# Substitutions in a minibinder against a Veillonella magna phage tail assembly chaperone

The target is a phage tail assembly chaperone from Veillonella magna, or possibly one domain of it.

Target sequence: MAVNVQDLISKKESIEAKKKQTYDFDTSIGTVTATMPSLSFMAEMSTMDDTSEAEQFLVLSMITEPNLKDKELQQAYECVEPIDIVRKLFLPGEIGELTKAILRTAGFGKGIEAKLHDELKN

Starting binder sequence: REEVERAFERAMERFGGNVAFSPIPPSEFTGEEAAEFERIYEIAARMGEEYGDPSLGELVFERRYRKLLRRIARARQ

Co-folded model of the target and the binder:
């Protein structure tokens, strides 16, 4: 039986809040906190030709703690561009794994099973 | 033109450091370049607002604007 429209209307704030939740990830440099990438952010990534650069941009943009854009941090690691910090902090294979983990918070990699609709319902 | 210059001033206020590296005045943008600049501003501003994170808007703006400036430089040699 399909979800009820009135239930969806009443859950509006809860549904919106889930999309703003943050998640912790254990990495070689410690625990980092990241937010779920939105559809608009995914569209931004799709404009990038280099997959490796797109992954680094996702990591840089979605991590909210620690602040990877902090000027003192950027200077200490001799970053020329803000994205440089990602390669300087994380192991090379870790960047790809972090990308996958962050995308999973947005529902990527979760199978949705199809079932025939039952036309005879209550 | 006044609309392009107004858009540039808005960008300077919001994304200051990234805009400051432009080698040409916005009045010299073609119509297509000016339109792309406006689009870049809107995309970046919207992204920063969506996340409540001005620094994300700055990252999006800087990436796209640098790309635009390279195309402009190529077109003018």
């Amino acid at each position: 039986m399909a979800v009820n429209v009135q239930d969806l209307i009443s859950k509006k704030e809860s549904i919106e809040a889930k999309k703003k939740q943050t998640y912790d990830f254990d990495t070689s440099i410690g625990t980092v906190t990241a937010t779920m990438p939105s559809l608009s952010f995914m569209a931004e990534m799709s404009t990038m030709d280099d997959t490796s650069e797109a992954e680094q941009f996702l990591v840089l943009s979605m991590i909210t703690e620690p602040n990877l854009k902090d000027k003192e941090l950027q200077q200490a690691y001799e970053c020329v561009e803000p994205i440089d910090i990602v390669r300087k902090l994380f192991l090379p294979g870790e960047i790809g794994e972090l990308t996958k983990a962050i995308l999973r918070t947005a529902g990527f990699g979760k199978g949705i099973e199809a079932k025939l609709h039952d036309e005879l319902k209550n | 033109r006044e609309e392009v210059e107004r858009a540039f001033e808005r960008a300077m206020e919001r994304f200051g450091g990234n805009v400051a590296f432009s080698p040409i005045p916005p009045s010299e943008f073609t119509g297509e370049e000016a339109a792309e600049f406006e689009r870049i501003y809107e995309i970046a501003a919207r992204m920063g607002e969506e996340y409540g994170d001005p620094s994300l808007g700055e990252l999006v703006f800087e990436r796209r604007y640098r790309k635009l400036l390279r195309r402009i430089a190529r077109a003018r040699q």

All structures and binding effects described here are predicted by computation, not measured in a laboratory.

## Trial 1

The binder receives E50K+Y51I+L56I+R63E. Its Glu50 hydrogen-bonds to target Ser38 and Ser40, and Leu56 touches Ser61. Tyr51 lies against target Thr35, Ser38, Phe41 and Met62, hydrogen-bonding to Ser38 and the Met36 backbone, while Arg63 pairs with Glu44 and contacts Thr47 and Met48.

The predicted result is a large loss of binding relative to the starting design, which remains the incumbent. The variant cannot be placed reliably. Isoleucine lacks tyrosine's hydroxyl, and Glu63 would face acidic target Glu44, so either could contribute.

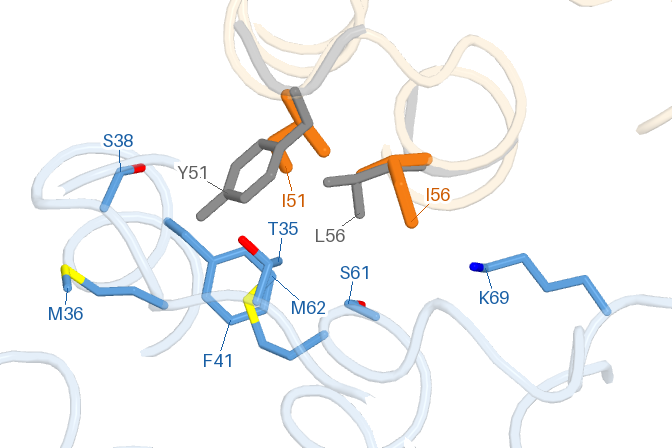
Y51I and L56I overlaid on the earlier pose near target Ser38, Phe41 and Ser61, with old side chains gray, new ones orange and target residues blue. Only one of the repeated predictions is pictured each time, with dashes for its possible hydrogen bonds; a bond that most other predictions lack is treated as absent in the text.

## Trial 2

In M47L+L59S+R64N, the binder's Met47 starts against target Ser40 and Phe41, Leu59 against Leu60, Lys69 and Pro82, and Arg64 in a salt bridge with Glu44.

The combination strongly disfavors predicted binding and yields no dependable complex. Serine offers little nonpolar surface and asparagine no charge, so packing and charge pairing probably suffer together.

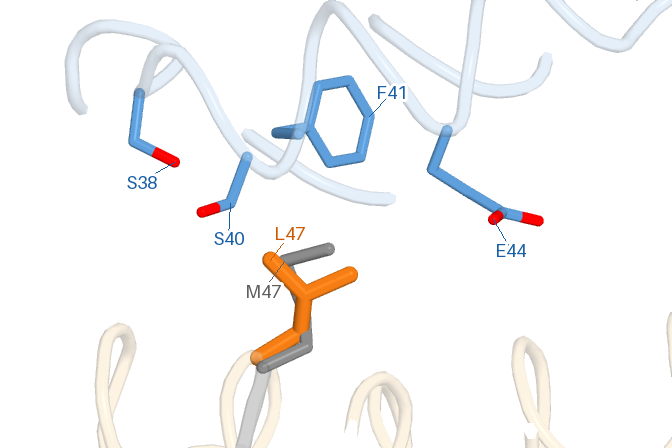
M47L beside target Ser40, Phe41 and Glu44.

## Trial 3

M47R+E50Y+Y51L+R63Y alters the binder's helix 2 face against target Ser38, Ser40 and Phe41, along with the helix 3 arginine that pairs with Glu44.

This sequence is predicted to bind far more loosely, and its position is uncertain. Losing the Tyr51 hydroxyl and putting a charge beside target Phe41 are both plausible costs, but they cannot be separated.

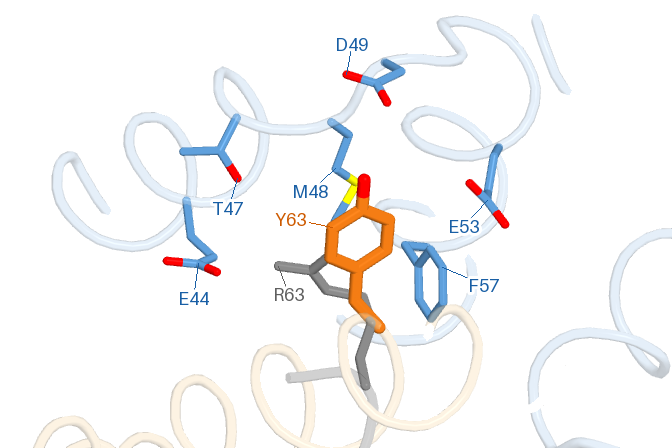
R63Y near target Glu44, Thr47, Glu53 and Phe57.

## Trial 4

M47Y+S55Y+R63L replaces binder residues that touch target Ser40 and Phe41, Lys69, and Glu44, Thr47 and Met48, respectively.

Modelled binding shows a large loss against the incumbent, without a trustworthy arrangement of the chains. The tyrosines may crowd the interface, and leucine cannot supply the arginine's polar interactions.

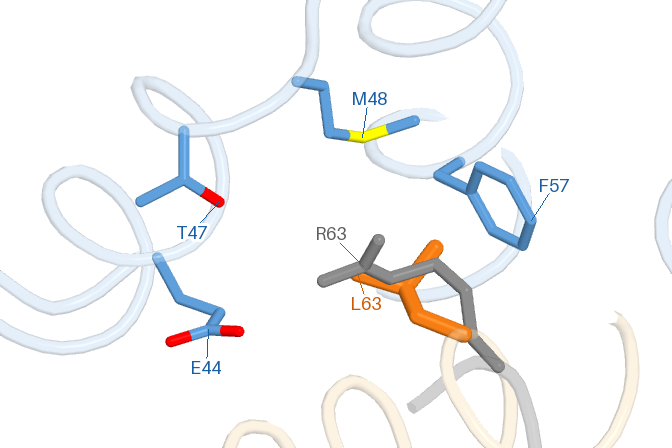
R63L near target Glu44, Thr47 and Met48.

## Trial 5

In F21Q+R39E+M47L, binder Phe21 and Arg39 have no persistent target contact, while Met47 rests on target Ser40 and Phe41.

The set has a roughly neutral influence on predicted binding and is not kept. Leu47 preserves methionine's contacts and adds target Glu44, while Gln21 and Glu39 remain unengaged. Leucine seems an adequate nonpolar replacement, which shifts suspicion in trial 2 toward L59S and R64N.

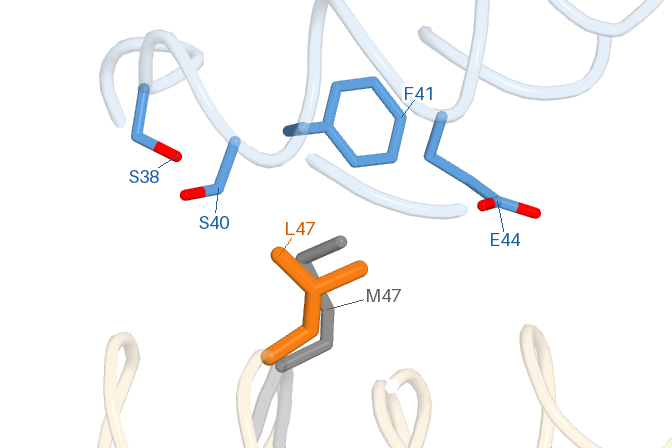
M47L with target Ser38, Ser40, Phe41 and Glu44.

## Trial 6

L59M+V60E+R66S falls entirely in binder helix 3. Leu59 contacts target Leu60, Lys69 and Pro82, Val60 touches Glu44, and Arg66 pairs with Glu81.

The variant is expected to bind much more loosely, and no clear binding mode emerges. Charge is a likely factor, since Glu60 would approach target Glu44 while Ser66 leaves Glu81 without its partner.

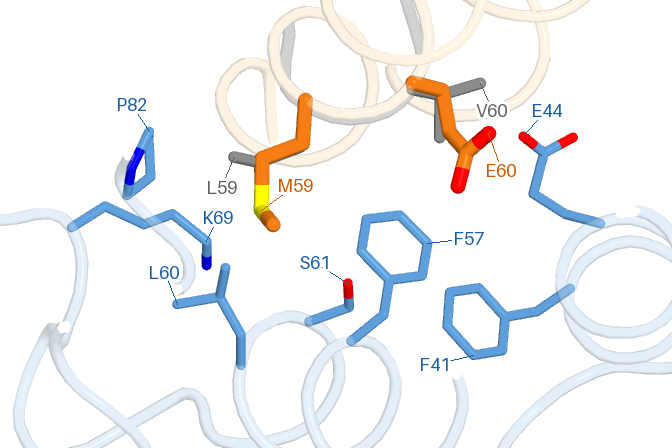
L59M and V60E overlaid on the earlier pose near target Glu44, Leu60 and Pro82.

## Trial 7

L56V+L59R+R66K changes the binder leucines on target Ser61 and on Leu60 and Pro82, plus the arginine paired with Glu81.

The computed result is a large loss, with the docking unresolved. Arg59 is my main suspect, because it would bring a positive charge to a partly nonpolar patch beside target Lys69. The milder substitutions are not cleared, however.

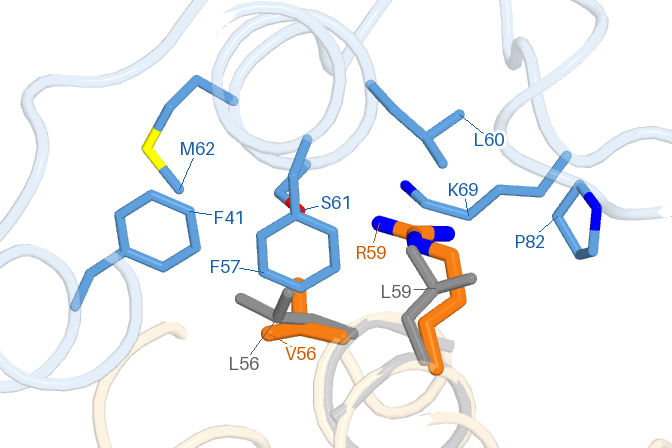
L59R and L56V overlaid on the earlier pose near target Leu60, Ser61, Lys69 and Pro82.

## Trial 8

F21P+S55D changes a binder loop residue with no lasting target contact and a helix 3 serine that touches target Lys69.

The pair favors predicted binding and becomes the incumbent. Asp55 still lies against Lys69, and Pro21 makes no regular contact. Aspartate may complement the lysine's charge, although no salt bridge appears between them, and proline may stiffen the loop. Either could account for the gain.

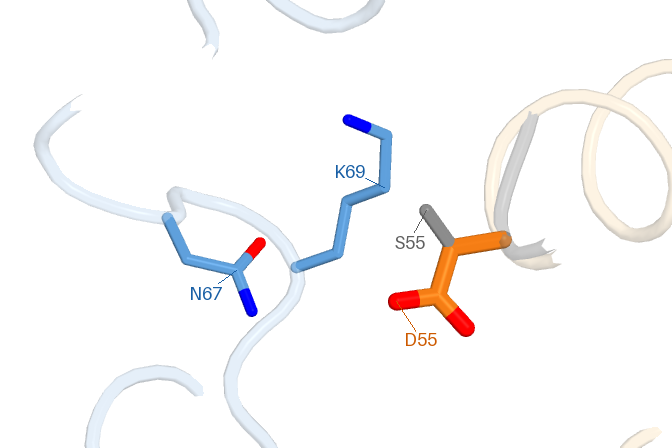
S55D beside target Asn67 and Lys69.

## Trial 9

M47H+Y51M replaces the binder methionine on target Ser40 and Phe41 and the tyrosine bonded to Met36 and Ser38.

This sequence is predicted to bind more loosely than the incumbent. His47 hydrogen-bonds to target Ser40 but leaves Phe41, and Met51 only grazes Lys20, Met36 and Ser38. Binder Glu50 also loses its bond to target Ser38, and binder Asp53 its salt bridge to Lys69. Some packing is gained elsewhere, apparently too little to compensate.

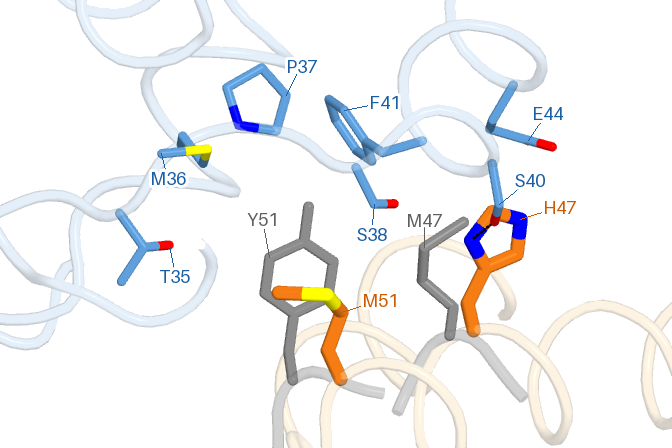
Y51M and M47H near target Met36, Ser38, Ser40 and Phe41.

## Trial 10

In I43V+M47L, binder Ile43 just brushes target Glu44, and Met47 contacts Ser40 and Phe41.

Predicted binding comes out about level with the incumbent, which stays. Val43 remains marginal, Leu47 again adds target Glu44, and binder Arg63 picks up Phe57. These conservative aliphatic exchanges seem tolerated, though the extra contacts bring no evident benefit.

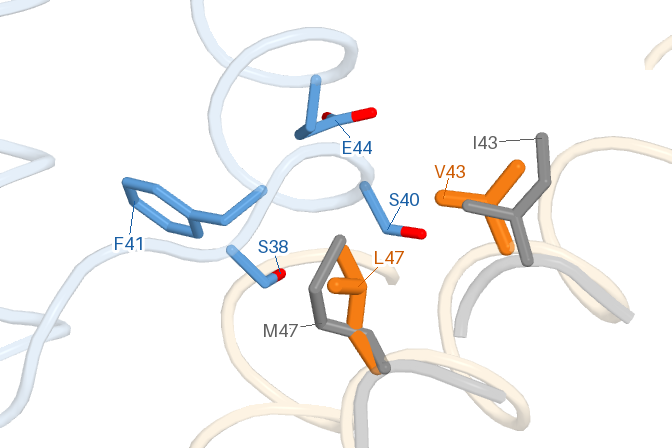
M47L and I43V near target Ser40, Phe41 and Glu44.

## Trial 11

E50M+Y51R+L59D+R63Q replaces the binder's hydrogen-bond partners for target Ser38, its leucine on Leu60 and Pro82, and an arginine paired with Glu44.

These substitutions strongly disfavor modelled binding, leaving the binder without a credible placement. Burying Asp59 against nonpolar residues would probably be costly, but too much changes at once to assign blame.

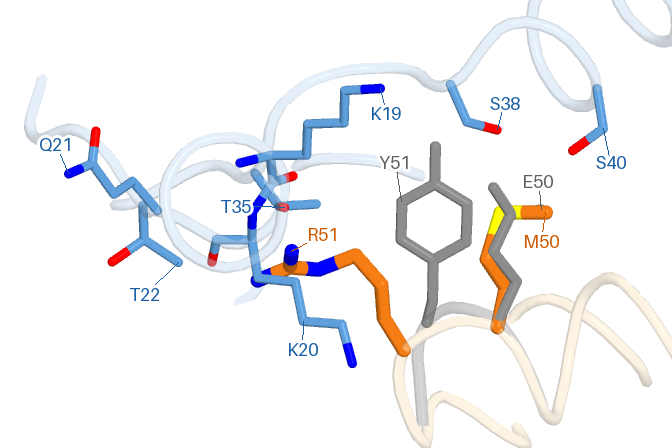
Y51R and E50M overlaid on the earlier pose near target Lys20, Thr35, Ser38 and Ser40.

## Trial 12

Y51L+L56W+R64E acts on binder residues contacting the target's Thr35 to Ser38 stretch, Ser61 and Glu44, respectively.

The sequence is computed to bind far more loosely, and its orientation is unsettled. Beyond the lost tyrosine hydrogen bonds, tryptophan may be too bulky, and Glu64 would turn attraction to target Glu44 into repulsion.

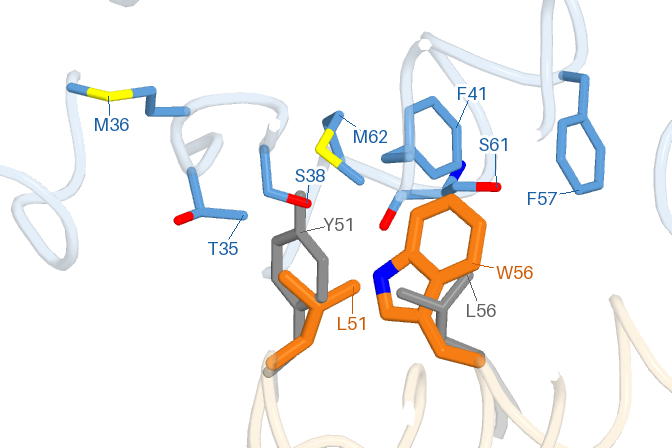
Y51L and L56W overlaid on the earlier pose near target Ser38, Phe41 and Ser61.

## Trial 13

M47N+R64T replaces the binder's methionine on target Ser40 and Phe41 and its Arg64, salt-bridged to Glu44.

The prediction is a large loss of binding, with no well-defined complex. Both replacements are shorter, polar and uncharged, so they probably neither cover the phenylalanine nor balance the glutamate.

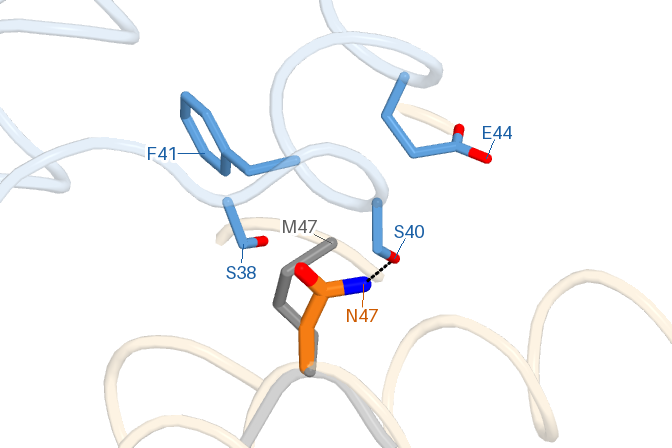
M47N beside target Ser40, Phe41 and Glu44.

## Trial 14

Y51A+R64K changes the binder tyrosine that contacts target Thr35, Met36, Ser38, Phe41 and Met62, and again the arginine on Glu44.

The pair disfavors predicted binding. Lys64 keeps the packing and salt bridge, whereas Ala51 has no sustained contact and binder Glu50 loses target Ser38. That points to the missing tyrosine. The complex still forms in the model, so the larger losses with other Tyr51 variants probably involve the replacement side chains or accompanying substitutions too.

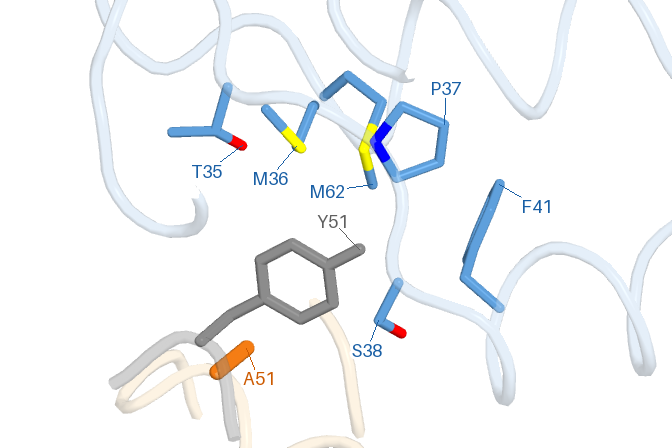
Y51A near target Thr35, Met36, Ser38 and Met62.

## Trial 15

In G17P+R46A+M47L+R63H, binder Gly17 and Arg46 have no regular target partners. Met47 sits on target Ser40 and Phe41, and Arg63 engages Glu44, Thr47 and Met48.

This sequence is predicted to bind more tightly and becomes the incumbent. Leu47 retains methionine's partners, while Pro17 and Ala46 stay unengaged. His63 takes up a different patch, hydrogen-bonding to target Glu53 and packing against it, Phe57 and Ile83. Binder Arg39 now pairs with target Glu44, Ile43 settles against that residue, and Leu59 adds Ser61. Binder Glu50, Tyr51 and Val60 give up target Ser40, Phe41 and Glu44, respectively.

A compact ring that can hydrogen-bond plausibly suits this mixed acidic and nonpolar patch, although histidine's contribution is not isolated.

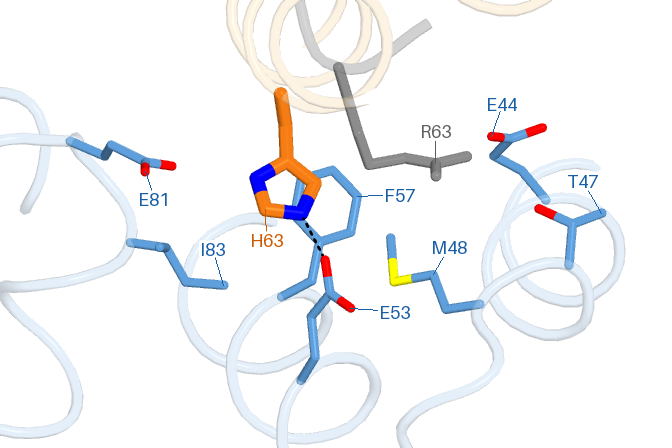
R63H among target Glu44, Glu53, Phe57 and Ile83.

## Trial 16

E3S+F8Y+A20L changes binder helix 1 and the following loop, at positions without stable target contacts.

The computed result is a gain over the incumbent, and all three are carried forward. The new residues do not engage the target either, so contacts cannot explain it. An effect on the binder's own fold is possible.

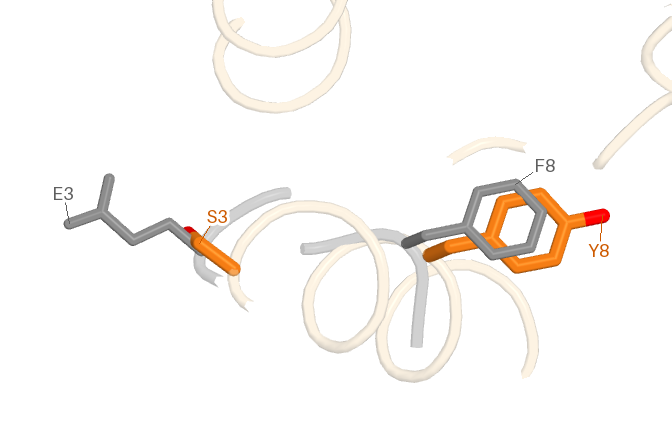
E3S and F8Y, with no target residue close enough to draw.

## Trial 17

In Y41L+I43V+E58A, binder Tyr41 has no consistent target contact, Ile43 lies against target Glu44, and Glu58 forms a salt bridge with Lys69.

The set favors predicted binding and becomes the incumbent. Val43 keeps its contact, Leu41 makes none, and Ala58 gives up the salt bridge, which appears dispensable here. The contacts do not account for the gain, though leucine and alanine may help stabilize their helices.

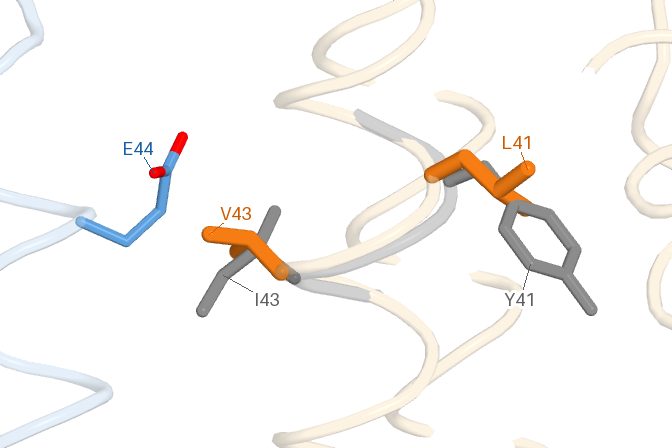
I43V and Y41L near target Glu44.

## Trial 18

S27E+R39E+H63R alters the binder's unengaged loop residue Ser27, its Arg39, now paired with target Glu44, and its His63 on Glu53, Phe57 and Ile83.

The sequence is predicted to bind far more loosely. Arg63 returns to target Glu44, Thr47 and Met48, keeping Phe57 but abandoning Glu53 and Ile83. Neither new glutamate engages the target, and binder Arg64 loses its bond to Thr47. R39E was tolerated in trial 5, when Arg39 had no partner; here it removes a salt bridge. Both this and the histidine's removal probably matter, in unknown proportions.

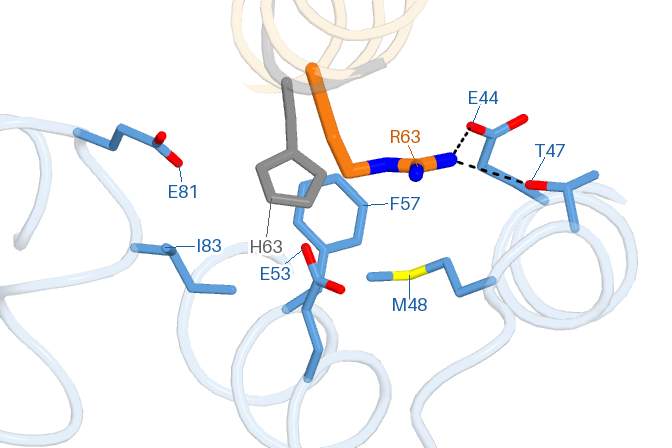
H63R among target Glu44, Thr47, Glu53, Phe57 and Ile83.

## The final design

The best design overall comes from trial 17 and carries the substitutions of trials 8, 15, 16 and 17. It is predicted to bind far better than the start, with a confidently modelled interface.

Final binder sequence: RESVERAYERAMERFGPNVLPSPIPPSEFTGEEAAEFERILEVAAALGEEYGDPDLGALVFEHRYRKLLRRIARARQ

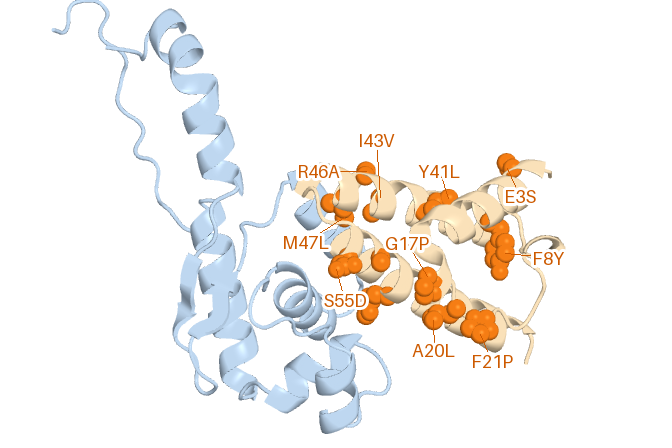
The final complex, with the target pale blue, the binder pale orange and side chains that differ from the start as orange spheres.

## What this target wants

On binder helix 2, the predictions favor tyrosine at 51, packed against target Thr35, Ser38 and Met62 and hydrogen-bonded to the Met36 and Ser38 backbone. Every variant lacking it fares worse. Beside it, Glu50 accepts a hydrogen bond from target Ser38, and position 47 suits leucine or methionine over Ser40 and Phe41.

On helix 3, they favor nonpolar side chains: binder Leu56 on target Ser61, Val60 on Phe57, and Leu59 among Phe57, Leu60, Ser61, Lys69 and Pro82. Histidine is preferred at 63, facing target Glu53, Phe57 and Ile83, and aspartate at 55 belongs to an improving pair.

Positive residues answer the target's glutamates, with binder Arg39 and Arg64 on Glu44, Lys67 on Glu53, and Arg66 and Arg70 on Glu81.

The predictions argue against acidic residues facing target Glu44, losing the positive charge at binder position 64, and polar or charged residues at 47 or 59. Every trial combines substitutions, so these preferences remain inferences.